# Designing a minibinder against an FkbM methyltransferase domain protein

A glutamate juts from a loop beside a broad patch of leucines, isoleucines and phenylalanine, setting a negative charge at the edge of an oily site. The target is a methyltransferase FkbM domain-containing protein from Methanomicrobia, possibly one domain of it, and the binder is a 68-residue helical miniprotein. All structures and binding effects described here are computed predictions, and none has been measured.

Target sequence: MRLFSWVSLQSPIQHKIGLGLKKIIPKNLALPIIEGPCKGKKWIVNSSNLAYFLGCFELDTMNLLKKNLNPSDTFYDIGANVGIYSLLGSQLVGNEGAVVAFEPVPQNVEYLKKHLLLNNSKNVSIINFAVSDQTGQSSFFEHPDNTMGSLSENGQIKVNTITLDEVILRGLAPVPNCIKIDVEGAEYLVLKGASSLISTYHPSLIISLHSDNARDTCKIFLEINGYQFYPIDDKNITETNELFASFGGN

Starting binder: SKEEQLQALLPIFQAVFGFLGYPELKNATLEQVSDPDFVERVAKEMSPDDRRFFLDFIETFEDIENAN

This is the structural model for those sequences.
């Protein structure tokens, strides 16, 4: 039995065990992540799903990031949540690189800041905005699992929104070499709001897809902009939930 | 503190490996997880994937013990 299968198959069972353990572990206690690409990084166990602490979360995506981020790169973490990919990116790009984390939910940003401080990460900037196709304000649905929040007309809170084109136009962050997009259903909106950035600078893209519509619209966008893309998981292109995209065919 | 971290890690370890089917580990003590002979004996009974995860857990206990 593979450990990854245990974590994946145990969404309901892992939830029950995690809830029980969270009651007996001090709320703000940090421990080293057990396994995976983030092994040894200090992590507040109660900040999110137990899988983050065990190190079993999204290993294919994390390994892809390790292969494709280089020292001195600029990495954008869209939907940074409590910061697991920002921590990994911070290490991978090194002192001469940069990470820009976008997270709209104040509670998640608080954990993100704590995780950065615990690991002495100094090359991460935080933009407390949801990334979308317009700059302004929108409603956001906050989920009890803080990894599943999304922009929604029926959301409980208001969040500031920004386009990535506006980020570049206003000089709020360096131009990215790689962008990871993990937003629940707004994937195409992120791409649409980054049209100039993408057509001008051609960053590599890692896109988590949360619907058939998002998969279809993102694929069309990528094709029009000259990107090649392939699934990160072992699924075919019509079923995959995660894409890697690069410009120019090689 | 070091002791607080170890006391928090232990029940996580017990729950995970108890669920994975290692009943001896459901009640493992801090003394047992720091005993190389216990660790080696238990690891021999594990599948390769479980053994790798188990040894990573054990290493984490050791890293906490050895932190300044």

The binder meets the target with its first and fifth helices. Each variant makes substitutions in the binder and is compared with the parent sequence, meaning the best design up to that point.

## 1. Positions 9 and 60

Problem: Leucine 9, in the first helix, rests on the target's Leu31 and Phe53, and threonine 60, in the fifth, lies against its Pro32 and Ile34. What follows from changing leucine 9 to methionine and threonine 60 to tyrosine?

Solution: The variant ranks worse, and the prediction cannot place it reliably on the target. Tyrosine may be too large for the space beside Pro32, or flexible methionine may fit less snugly than leucine.

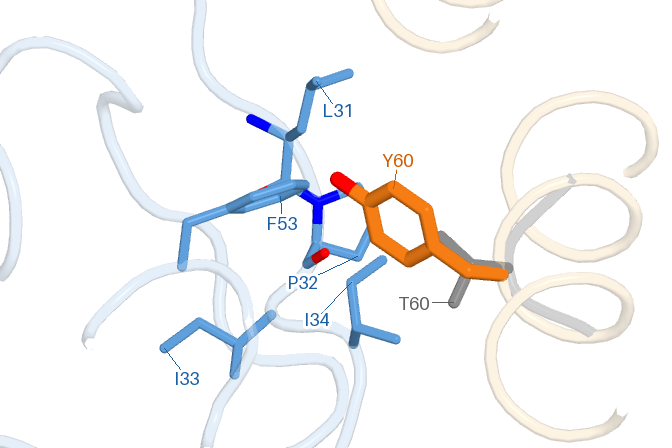
Threonine 60 to tyrosine, overlaid on the parent's pose near the target's Pro32 and Ile34, with the old side chain gray, the new one orange and target residues blue. Throughout, dashed lines are the polar contacts of just the one model drawn; only those that persist from model to model count as bonds in the text.

## 2. Positions 8 and 52

Problem: Alanine 8 only grazes the target's Ile25 and Leu29, while arginine 52 forms a salt bridge with its Glu35. How does the binder fare with alanine 8 to isoleucine and arginine 52 to tyrosine?

Solution: The modelled interface deteriorates, and no dependable pose emerges. Tyrosine cannot replace the positive charge facing Glu35, and isoleucine may crowd a gap suited to a methyl group.

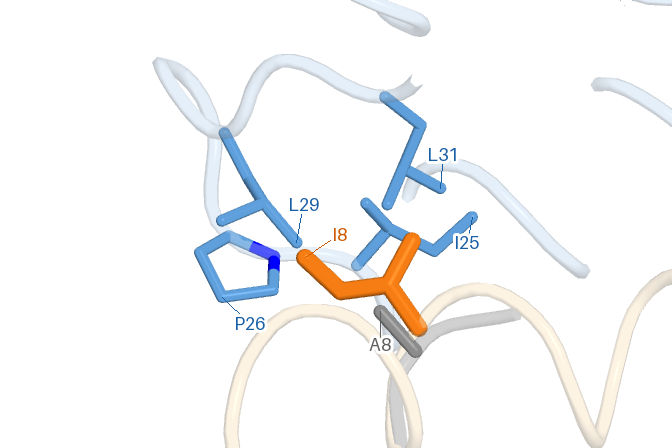
Alanine 8 to isoleucine, overlaid on the parent's pose beside the target's Ile25 and Leu29.

## 3. Positions 4 and 59

Problem: Glutamate 4 leans on the target's Leu29, and glutamate 59 pairs with its Lys39. What is the effect of glutamate 4 to glycine with glutamate 59 to glutamine?

Solution: This variant comes out behind in the prediction, its placement uncertain. Glutamine keeps glutamate's shape but loses the charge that attracts Lys39, and glycine may loosen the start of the helix.

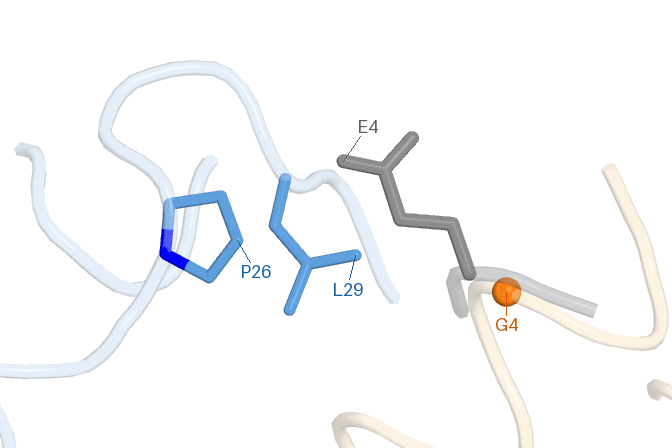
Glutamate 4 to glycine, near the target's Pro26 and Leu29.

## 4. Positions 8 and 12

Problem: Isoleucine 12 nestles among the target's Leu21, Ile25 and Phe53, one turn from alanine 8 and its light contact with Ile25 and Leu29. What do alanine 8 to glutamate and isoleucine 12 to valine do?

Solution: The pair ranks worse and leaves the binding mode unresolved. Glutamate brings a larger, charged side chain to a nonpolar surface, while the shorter valine may leave a cavity.

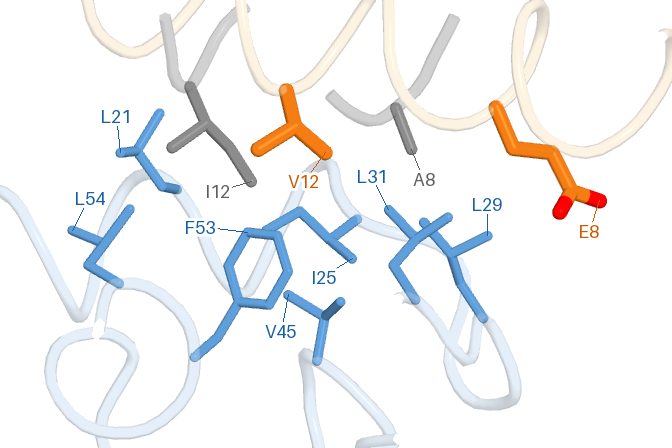
Isoleucine 12 to valine and alanine 8 to glutamate, among the target's Leu21, Ile25, Leu29 and Phe53.

## 5. Positions 5 and 19

Problem: Glutamine 5 hydrogen-bonds to the backbone of the target's Ala30 and touches Leu31. Further along the helix, phenylalanine 19 covers the target's Ile13 and Ile17. How do glutamine 5 to tryptophan and phenylalanine 19 to leucine compare?

Solution: They come out behind in the prediction, with no trustworthy pose. Tryptophan probably cannot reproduce the backbone hydrogen bond, and leucine offers less nonpolar surface than the ring.

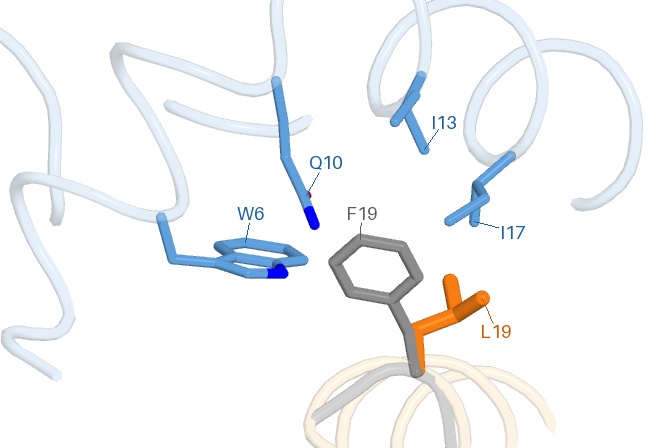
Phenylalanine 19 to leucine, overlaid on the parent's pose near the target's Ile13 and Ile17.

## 6. Positions 57 and 59

Problem: Phenylalanine 57 sits against the target's Ile34 and Leu54, and glutamate 59 bridges to its Lys39. What happens with phenylalanine 57 to tryptophan and glutamate 59 to lysine?

Solution: The modelled interface deteriorates, leaving the binder without a clear position. Lysine would face Lys39 with a like charge, and tryptophan's double ring may overfill its space.

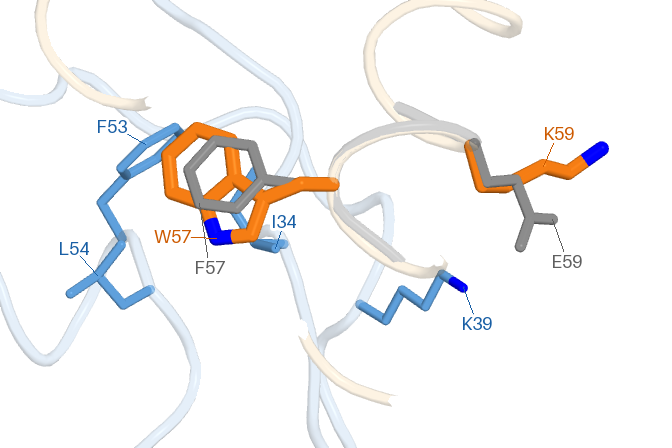
Phenylalanine 57 to tryptophan and glutamate 59 to lysine, overlaid on the parent's pose by the target's Ile34, Lys39 and Leu54.

## 7. Positions 19 and 59

Problem: Phenylalanine 19 contacts the target's Ile13 and Ile17, and glutamate 59 its Lys39. What results from phenylalanine 19 to histidine and glutamate 59 to histidine?

Solution: The variant ranks worse and cannot be positioned with confidence. Histidine is a polar partner for isoleucines and offers Lys39 no negative charge. Every replacement of Glu59 so far removes that charge, a suggestive pattern, though each comes with a second substitution.

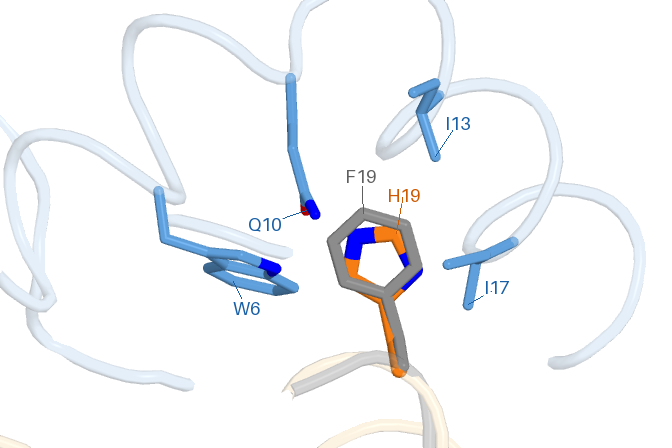
Phenylalanine 19 to histidine, overlaid on the parent's pose near the target's Ile13 and Ile17.

## 8. Positions 16 and 56

Problem: Valine 16 brushes the target's Leu54. Aspartate 56 makes a salt bridge with the target's Lys39 but also presses against the like-charged Glu35. Where do valine 16 to leucine and aspartate 56 to threonine leave the design?

Solution: It comes out behind in the prediction, and its pose is doubtful. Threonine removes both the repulsion and the salt bridge, and its branched side chain may suit this helical position poorly. Leucine may instead be too long for position 16.

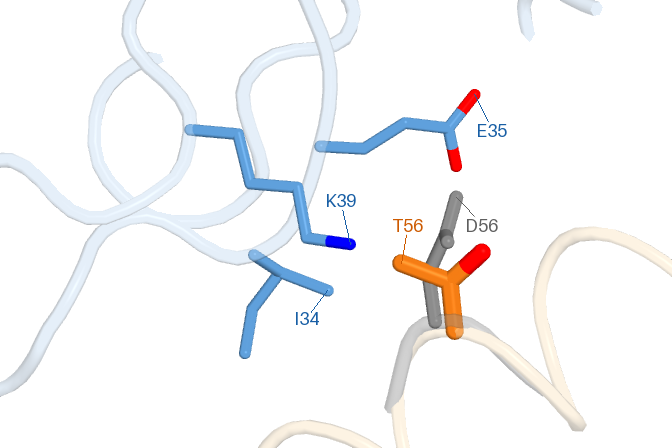
Aspartate 56 to threonine, beside the target's Ile34, Glu35 and Lys39.

## 9. Positions 4 and 20

Problem: Glutamate 4 rests on the target's Leu29, and leucine 20 just reaches its Trp6. What comes of glutamate 4 to aspartate and leucine 20 to tyrosine?

Solution: The variant ranks worse, with no settled arrangement on the target. Aspartate keeps the charge and only shortens the reach. Tyrosine is the larger change and may crowd the target's N-terminal segment, but this pair cannot separate the effects.

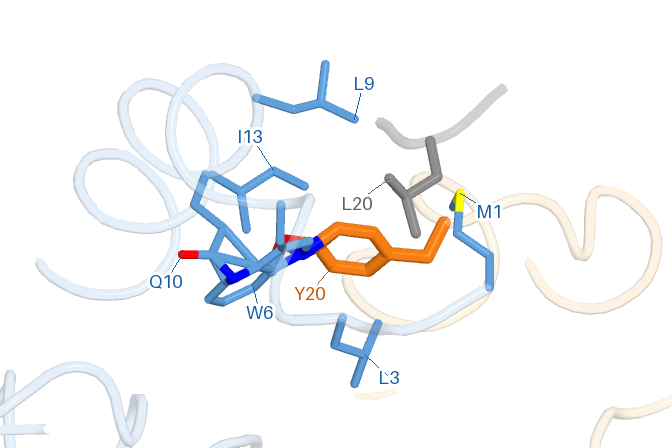
Leucine 20 to tyrosine, near the target's Leu3, Trp6 and Ile13.

## 10. Positions 53 and 64

Problem: The binder's phenylalanine 53 lies against the target's Ile34, Glu35 and Leu54, and isoleucine 64 covers the target's Pro32. How do phenylalanine 53 to histidine and isoleucine 64 to glutamate fare?

Solution: The modelled interface deteriorates, and the pose becomes unreliable. Both substitutions put polar groups against largely nonpolar surface, which probably costs favorable contacts with water.

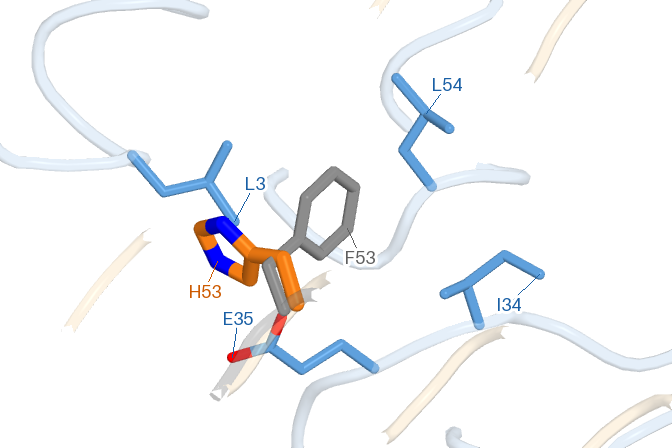
Phenylalanine 53 to histidine, overlaid on the parent's pose by the target's Ile34, Glu35 and Leu54.

## 11. Positions 12 and 53

Problem: Isoleucine 12 meets the target's Leu21, Ile25 and Phe53, while the binder's own phenylalanine 53 meets Ile34, Glu35 and Leu54. What about isoleucine 12 to tryptophan with phenylalanine 53 to methionine?

Solution: The combination ranks worse and yields no convincing complex. Both residues remain hydrophobic, so shape is the likelier cause: tryptophan is much bulkier than isoleucine, and methionine lacks a flat ring.

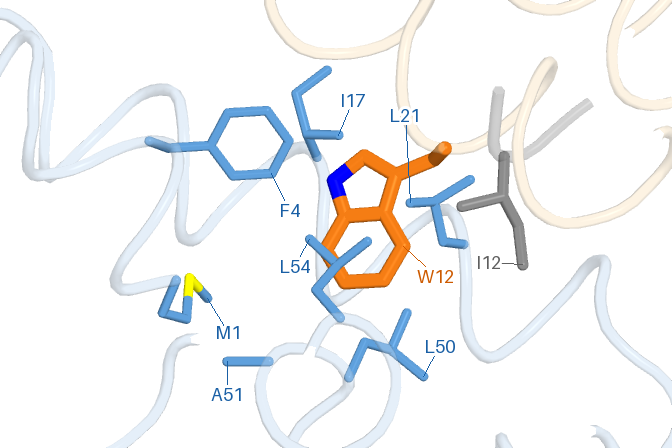
Isoleucine 12 to tryptophan, near the target's Ile17, Leu21 and Leu54.

## 12. Positions 16 and 53

Problem: Valine 16 lightly touches the target's Leu54, which the binder's phenylalanine 53 contacts along with Ile34 and Glu35. What is the result of valine 16 to alanine and phenylalanine 53 to lysine?

Solution: The variant comes out behind in the prediction, without a credible pose. Lysine could in principle pair with Glu35, but both substitutions probably strip nonpolar cover from Leu54.

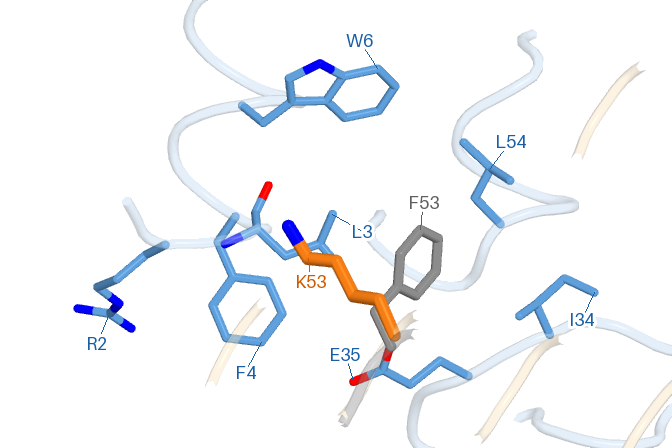
Phenylalanine 53 to lysine, overlaid on the parent's pose by the target's Ile34, Glu35 and Leu54.

## 13. Positions 4 and 11

Problem: Glutamate 4 lies on the target's Leu29, and proline 11, within the first helix, on its Ile24. What follows from glutamate 4 to aspartate and proline 11 to serine?

Solution: The modelled interface improves, and this variant becomes the parent sequence. Asp4 now only skims the target's Leu29, and Ser11 its Leu21 and Ile24, while the binder's Ala8 settles against Ile25. These contacts alone hardly explain the gain. Proline lacks the backbone NH needed for helical hydrogen bonding, so replacing it may let the helix seat better. Asp4 also appears in variant 9, which ranks worse, so its own contribution is unclear.

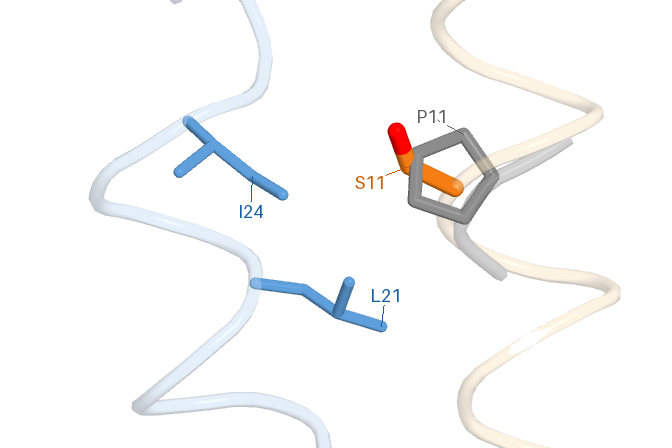
Proline 11 to serine, beside the target's Leu21 and Ile24.

## 14. Positions 5 and 53

Problem: In the new parent sequence, glutamine 5 still bonds to the target's Ala30 backbone and touches Leu31. The binder's phenylalanine 53 contacts Trp6, Ile34, Glu35 and Leu54. How do glutamine 5 to glutamate and phenylalanine 53 to leucine fare?

Solution: The variant ranks far worse, and the prediction finds no reliable pose. Glutamate lacks the amide NH₂ that may supply the hydrogen bond, and leucine probably spans less of the target than phenylalanine does.

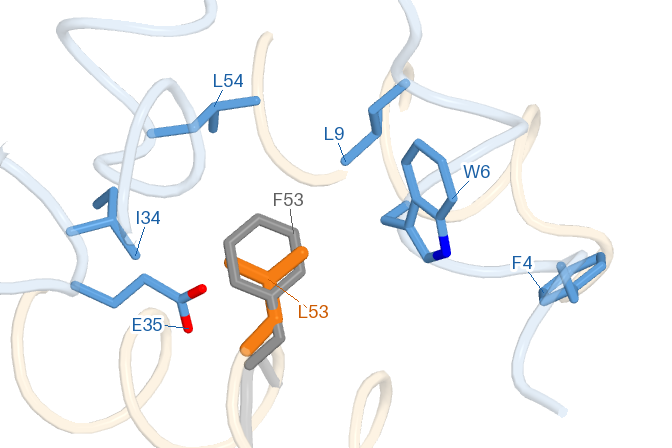
Phenylalanine 53 to leucine, near the target's Trp6, Ile34, Glu35 and Leu54.

## 15. Positions 34 and 56

Problem: Serine 34, in the third helix, has no lasting contact with the target. Aspartate 56 touches the target's Ile34, pairs with Lys39 and sits against the like-charged Glu35. What do serine 34 to alanine and aspartate 56 to asparagine do?

Solution: This variant comes out far ahead in the prediction, and both substitutions are kept. Asn56 lies against the target's Ile34 and Lys39 and hydrogen-bonds to Glu35, while the binder's Phe19 gains contact with Lys16. Trading repulsion for a hydrogen bond plausibly outweighs the lost salt bridge. Threonine in variant 8 also removes the charge, so the amide itself may matter. Ala34 makes no steady target contact but could stabilize its helix, and the two effects are not separated.

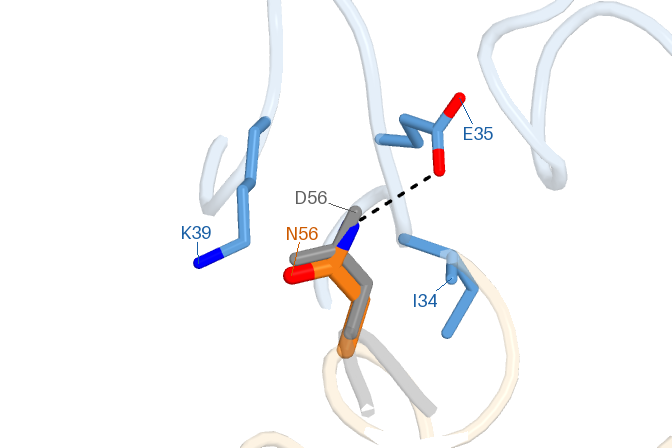
Aspartate 56 to asparagine, beside the target's Ile34, Glu35 and Lys39.

## The final design and the target's preferences

Variant 15 is the best overall, ranking far better than the start with a confidently predicted interface. It carries glutamate 4 to aspartate, proline 11 to serine, serine 34 to alanine and aspartate 56 to asparagine.

Final binder: SKEDQLQALLSIFQAVFGFLGYPELKNATLEQVADPDFVERVAKEMSPDDRRFFLNFIETFEDIENAN

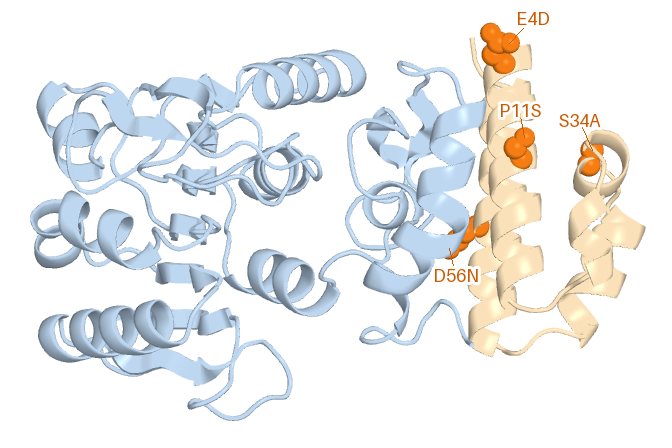
The final complex, with the target pale blue, the binder pale orange and the side chains that differ from the start as orange spheres.

Because the substitutions come in pairs, preferences at single positions are inferences. On the first helix, the predictions favor a small Ala8 against the target's Ile25, and medium aliphatic side chains at Leu9 and Ile12 against the patch formed by Leu21, Ile25, Leu31, Val45 and Phe53. The binder's Ala15, Val16, Phe19 and Leu20 extend this nonpolar face, and Gln5 supplies an amide for the target's Ala30 backbone.

On the fifth helix, they favor phenylalanine at 53 and 57 over the target's Ile34 and Leu54, with compact Thr60 and nonpolar Ile64 on its Pro32. Around this core, charges are complementary: the binder's Asp50 pairs with Arg2, Arg52 with Glu35, and Glu59 with Lys39. Position 56, between the target's Glu35 and Lys39, appears best served by a neutral amide.

The predictions weigh against proline at position 11, a negative charge pressed against the target's Glu35, loss of the salt bridges at 52 and 59, and bulky or polar replacements in the closely fitted nonpolar core.